Client: My target is a protein-tyrosine-phosphatase from Abiotrophia: MVKVIFVCLGNICRSPMAEAIFSHLVAEAGLSDQITIDSAATSPWEIGKTIHEGANERLQALGIPTPKHVARQLDIEDIKADYIIGMDEPNLRAINYLIGARPSGEVNMLLHYAGEETQIADPWYTEDFDTAFSEIYRGCQALLAHIQSRHSFNQDTPSI

The starting design is a 63-residue minibinder: MTALEKFKKRNREVVKRPSIKAIDLYLHFDQLLEYVTDEEREEVYEFAAEIYEEHEERQRARQ

Where does it sit?

Consultant: Its helices 1 and 2 lie against the target's P44 and W45 loop and the helical W124 and Y125, with helix 2 also reaching target R93, A94 and Y97. All structures and changes in binding here are computed, not measured. Each variant is compared with the working design, the best so far, and swaps are always in the binder.

Client: In helix 1, K6 touches target W124, hydrogen-bonds to its backbone and salt-bridges to E127. In helix 2, Y35 bonds to target D122's backbone and rests against D122, Y125 and T126. Which way does affinity move with K6F/Y35A?

Consultant: Downward, as predicted, with no reliable bound structure. Phenylalanine lacks the charge and alanine the ring and hydroxyl, so either could be responsible.

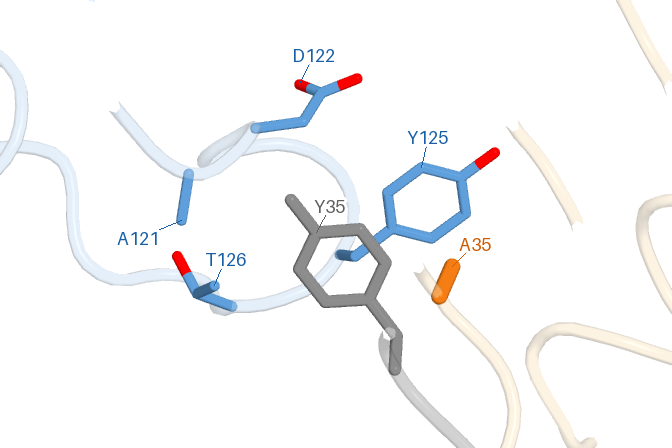
Y35A beside target D122, Y125 and T126, with the old side chain gray, the new one orange and target residues blue. Each close-up shows one of several predicted models, with close polar atoms joined by dashes; a bond that most other predictions lack is treated as absent in the text.

Client: In helix 2, D24 touches target P44 and hydrogen-bonds to Q73, while D30 salt-bridges to target R93. Does D24W/D30Y strengthen or weaken the complex?

Consultant: It weakens the modelled complex and leaves the placement uncertain. Large aromatics probably suit these polar partners less well than short acids.

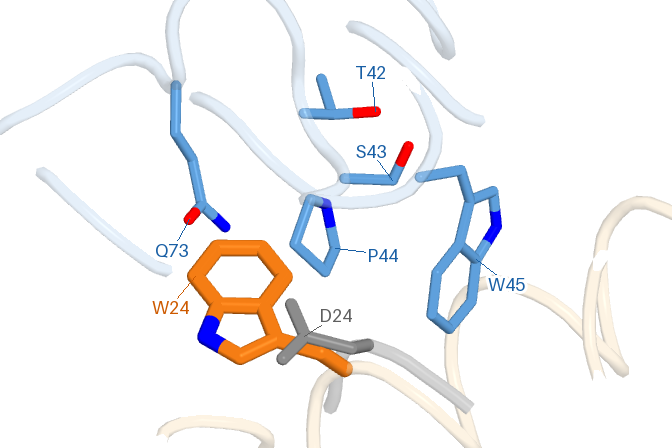
D24W near target P44, W45 and Q73.

Client: R10 in helix 1 salt-bridges to target E46 and touches W124. Q31 in helix 2 touches target L9 and hydrogen-bonds to D122. Does R10Q/Q31S weaken or strengthen the association?

Consultant: It is predicted to strengthen it, and both swaps enter the working design. Q10 hydrogen-bonds to target E46 and touches W45 and W124. S31 keeps target L9 but drops the D122 bond, and binder L25 gains contact with W45. A smaller residue at 31 may ease the fit, though neither swap is tested alone.

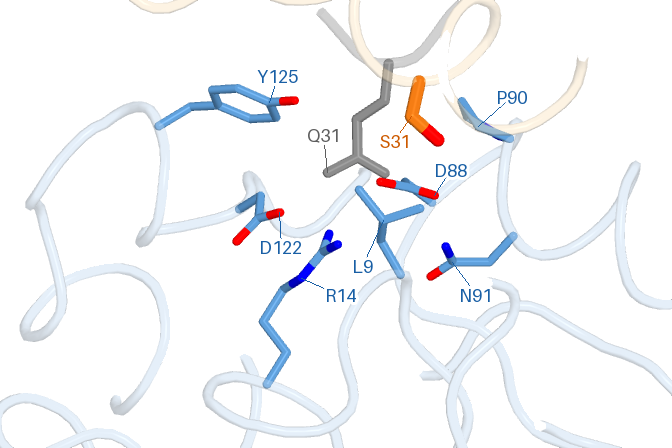
Q31S among target L9, P90, D122 and Y125.

Client: A3 in helix 1 rests on target Y125, and D24 now meets target W45 as well as P44 and Q73. Is A3E/D24G an improvement over the working design?

Consultant: No, it's a large predicted step backward, without a dependable docking. Glycine removes the group that bonds to Q73 and may loosen the helix, while glutamate brings charge to an aromatic contact.

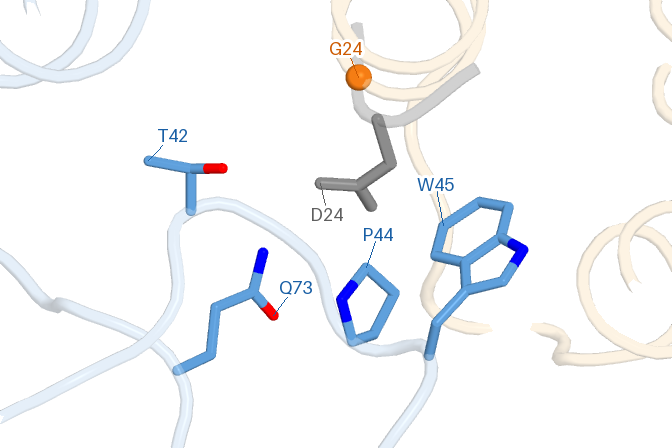
D24G laid onto the earlier design's pose, near target P44, W45 and Q73.

Client: Y35 still lies against target D122, Y125 and T126. Where does affinity go with Y35R alone?

Consultant: Sharply downward in the prediction, and no clear binding mode emerges. Arginine can donate hydrogen bonds too, so the shape and packing of the tyrosine probably matter.

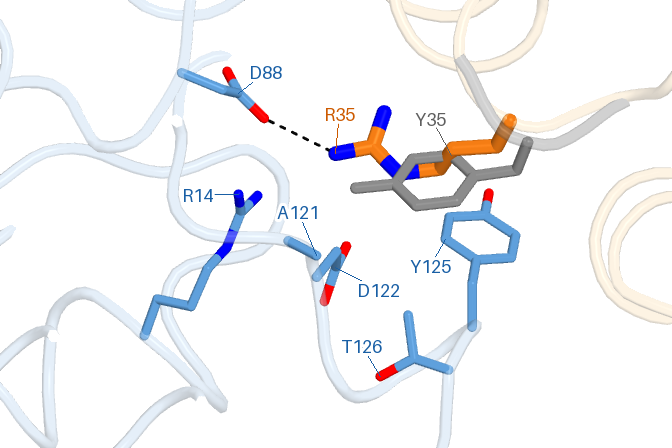
Y35R beside target D122, Y125 and T126.

Client: K6 holds target W124 and E127, and L32 in helix 2 leans on target Y125. Does K6R/L32E strengthen or weaken the complex?

Consultant: It should weaken it, by the predictions, which leave the geometry unresolved. Arginine preserves the charge, so I suspect the acid beside Y125, but the pair doesn't separate the two.

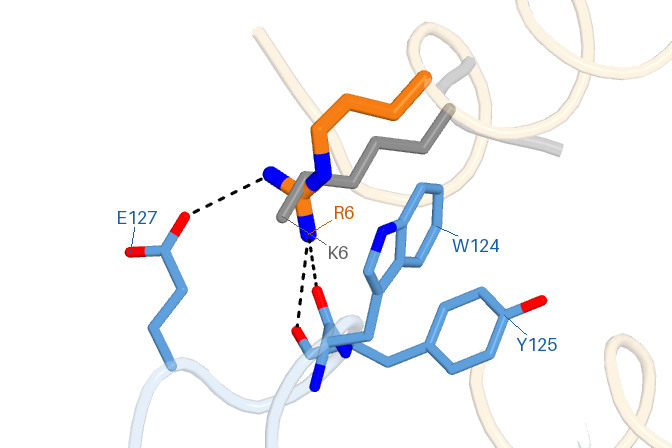
K6R near target W124, Y125 and E127.

Client: V14 in helix 1 touches target W45, and L27 in helix 2 touches target A94. Does V14E/L27S weaken or strengthen the association?

Consultant: Neither: computed binding is about the same, so the working design stays. E14 still meets W45, while S27 only grazes target L9, T42 and A94. Binder D30 gains target P90, perhaps offsetting binder Q10's lost bond to E46 and binder H28's lost contact with L9.

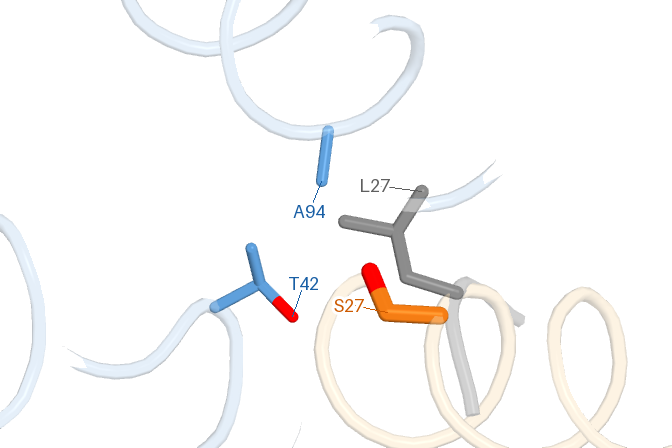
L27S beside target T42 and A94.

Client: With A3 on target Y125 and K6 on target W124 and E127, is A3F/K6H an improvement?

Consultant: No, predicted binding slips back. F3 and H6 still touch Y125 and W124 respectively, but the backbone bond and salt bridge vanish, and binder Q10 leaves W124. Packing alone apparently cannot replace lysine's polar links.

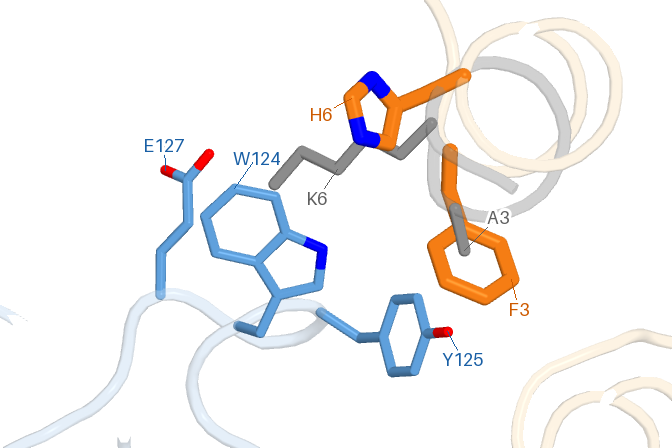
A3F/K6H against target W124, Y125 and E127.

Client: I23 in helix 2 sits against target Y97, and D24 against target P44, W45 and Q73. Which direction does affinity take with I23Y/D24I?

Consultant: Steeply downward, as modelled, with no trustworthy arrangement. Isoleucine cannot hydrogen-bond to Q73, and tyrosine may crowd Y97.

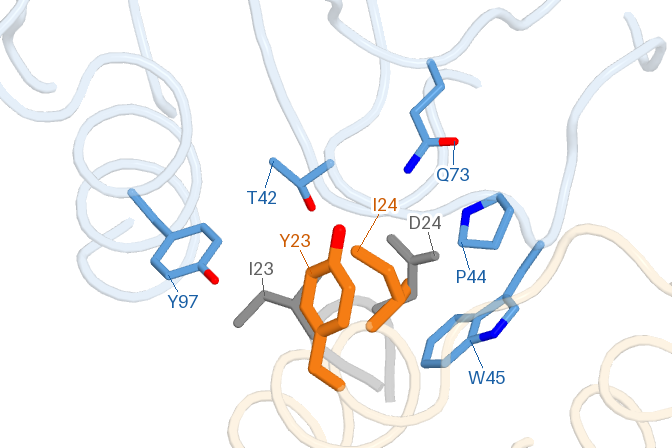
I23Y/D24I near target P44, W45, Q73 and Y97.

Client: Does L32K, replacing the leucine on target Y125, strengthen or weaken the complex?

Consultant: It weakens the predicted complex. K32 still reaches Y125, so the contacts alone don't explain it, but that ring may prefer an uncharged, hydrophobic neighbor.

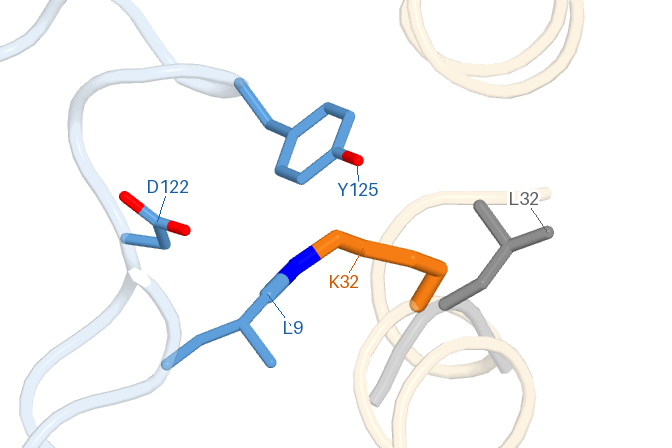
L32K near target L9, D122 and Y125.

Client: Q10 bonds to target E46 and touches W45 and W124, and V14 also touches W45. Does Q10R/V14M weaken or strengthen the association?

Consultant: It strengthens the computed association, and both swaps carry forward. R10 restores the E46 salt bridge while touching both tryptophans, and M14 lies on W45, though binder L25 loses its hold there. The gain could come from the charge pair, methionine's flexible reach or both.

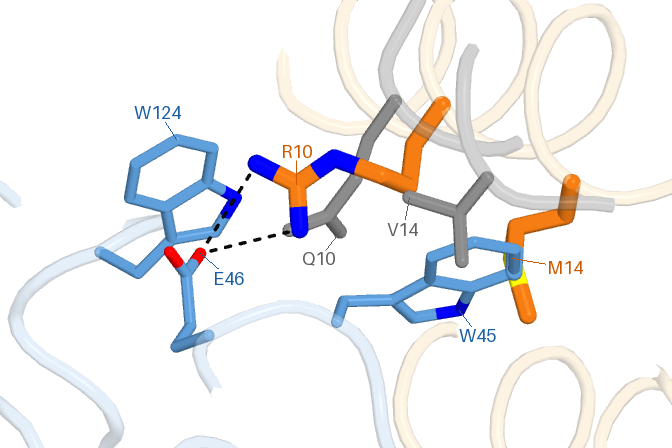
Q10R/V14M against target W45, E46 and W124.

Client: A3 still contacts target Y125. Is A3P an improvement over the working design?

Consultant: Yes, a predicted improvement, and it is kept. P3 stays on Y125, binder S31 gains a hydrogen bond to that tyrosine, and binder D24 picks up target W45. Proline is often tolerated at the start of a helix, and its rigidity may steady this end.

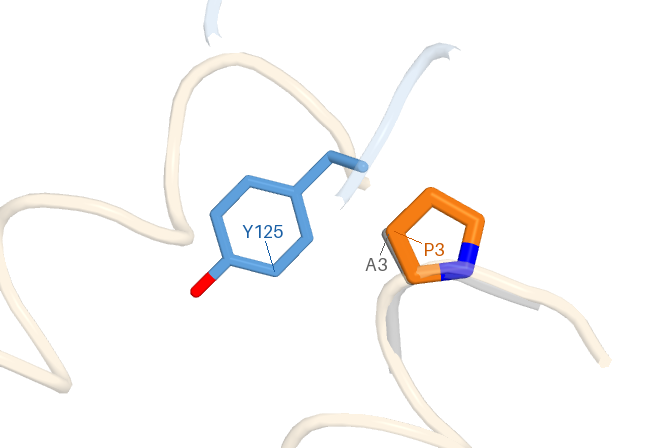
A3P beside target Y125.

Client: K6 engages target W124 and E127, whereas L25 in helix 2 merely brushes target W45. Which way does affinity move with K6A/L25Y?

Consultant: Far downward, by the prediction. Y25 settles on W45 and A6 touches W124, but lysine's backbone bond and salt bridge are gone, as is binder S31's bond to Y125. Those losses probably outweigh the added packing.

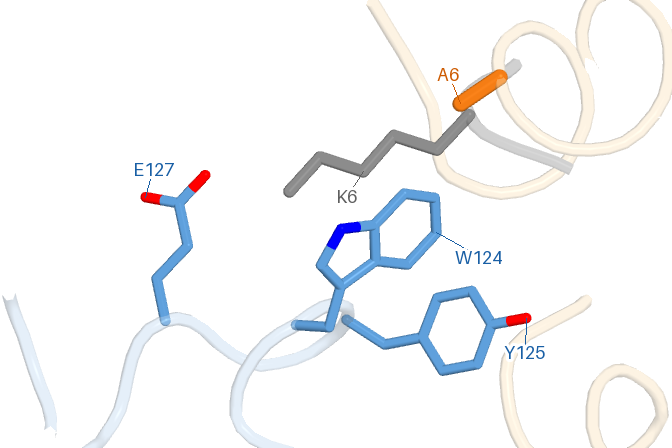
K6A near target W124, Y125 and E127.

Client: F7 in helix 1 skims target W124 and Y125, and L27 rests on target A94. Does F7G/L27I strengthen or weaken the complex?

Consultant: It strengthens the modelled complex and becomes the working design. G7 hardly reaches Y125, while I27 meets target T42 as well as A94. Binder E13 and R17 gain target W45, with R17 bonding to its backbone, although binder I20 leaves W45 and R10 loses its salt bridge. Shedding the ring or reshaping position 27 may let the binder resettle.

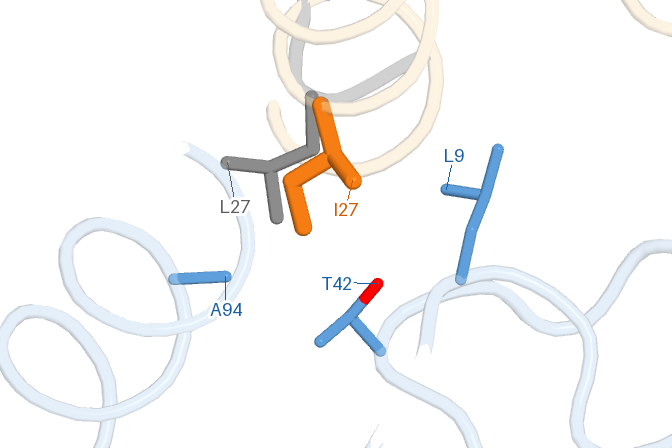
L27I among target L9, T42 and A94.

Client: G7 has only glancing contact with target Y125, and I20, in the binder's loop, touches target P44. Does G7F/I20F weaken or strengthen the association?

Consultant: The expected association is weaker. F7 only skims Y125, and F20 finds no stable partner. Binder R17 loses target W45 and binder H28 loses target L9. Gains elsewhere, including R10's salt bridge, seem not to make up for the lost loop contacts.

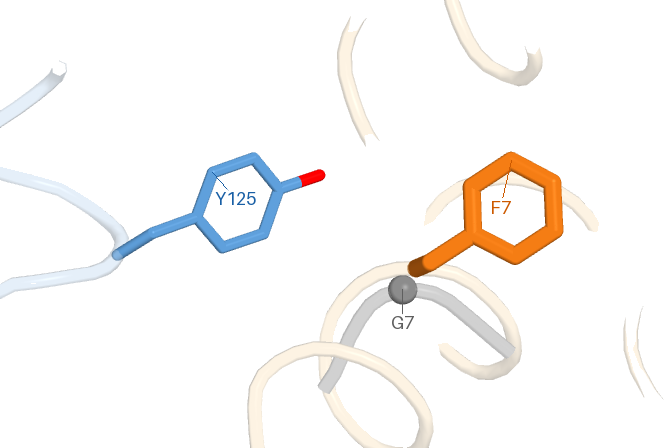
G7F beside target Y125.

Client: P3 sits on target Y125, and S31 now lightly contacts target L9, P90 and Y125. Is P3M/S31W an improvement?

Consultant: No, it's a major predicted setback, with no convincing fit. Tryptophan may be too big for the space around 31, and proline's benefit is given up as well.

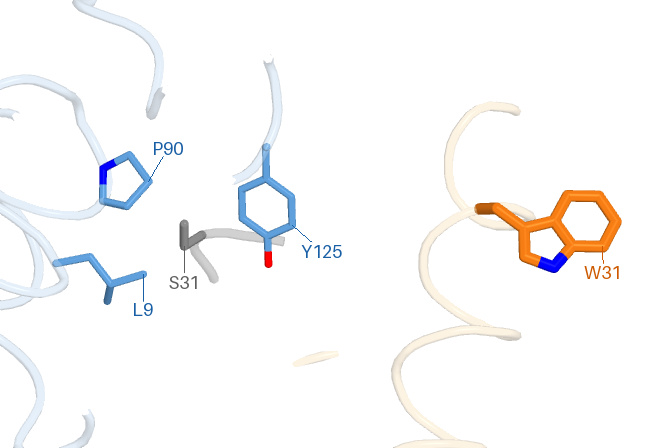
S31W laid onto the earlier design's pose, among target L9, P90 and Y125.

Client: R10 spans target W45 and W124, and Y35 holds target D122, Y125 and T126. Where does affinity go with R10I/Y35N?

Consultant: Predicted affinity falls a long way, and the binder's position is uncertain. Both replacements are shorter and probably cannot cover the same surfaces.

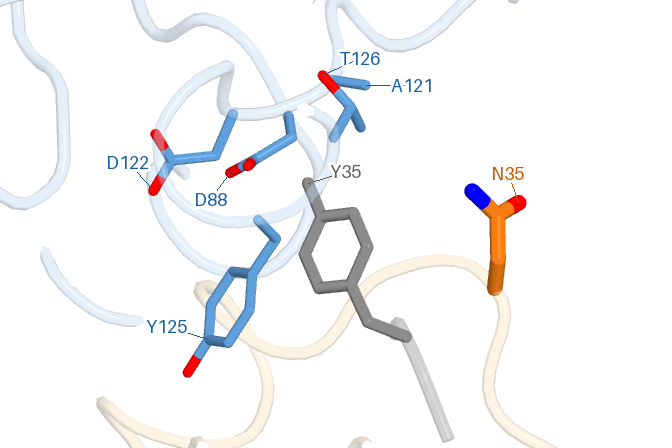
Y35N laid onto the earlier design's pose, near target D122, Y125 and T126.

Client: R17, in the binder's loop, lies on target W45 and bonds to its backbone. Does R17E strengthen or weaken the complex?

Consultant: Neither, as computed, so R17 stays. E17 touches W45 without the bond, binder D24 loses its bond to Q73, and binder H28 leaves W45. The contacts don't explain why those losses are tolerated.

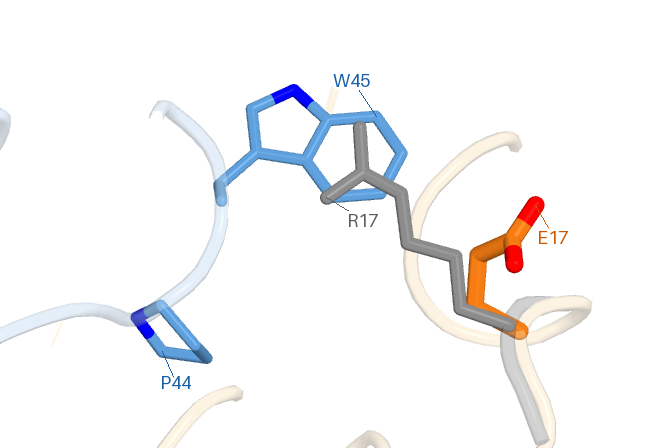
R17E beside target P44 and W45.

Client: D24 touches target P44 and bonds to Q73. E34, also in helix 2, touches target P90 and bonds to Q119. Does D24E/E34D weaken or strengthen the association?

Consultant: It greatly weakens the predicted association, leaving no reliable structure. Both charges are preserved, so side-chain length probably matters at one or both positions.

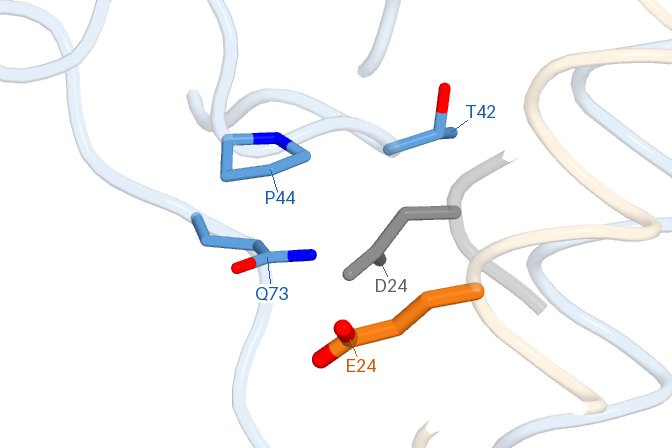
D24E near target T42, P44 and Q73.

Client: Which design is best overall?

Consultant: The one carrying A3P/F7G/V14M/L27I/Q31S, with a confidently modelled interface and far better predicted binding than the start: MTPLEKGKKRNREMVKRPSIKAIDLYIHFDSLLEYVTDEEREEVYEFAAEIYEEHEERQRARQ

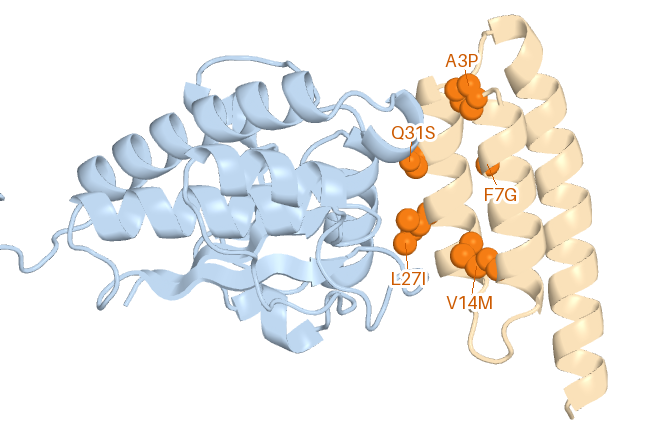
The final complex, with the target pale blue, the binder pale orange and side chains that differ from the start as orange spheres.

Client: So what does this target want from a binder?

Consultant: The predictions favor packing around its aromatic residues, supported by well-placed polar groups. Around target W124 and Y125, that means proline at binder position 3, lysine at 6, leucine at 32 and tyrosine at 35. Around target P44 and W45, they favor the long side chains of binder R10 and M14, isoleucine at 20 and aspartate at 24. Binder H28 also sits there, though it is never varied. Along helix 2, they favor isoleucines at 23 and 27, a small residue at 31, and D30 and E34 facing target R93 and Q119.

They argue against charge at 32, bulk at 31 and replacing binder K6, D24 or Y35, while position 17 tolerates a charge reversal. Only 3, 17, 32 and 35 are swapped singly, so the other preferences are inferred from pairs. Even swaps that preserve charge deserve caution, because the modelled interface seems to depend on reach as well.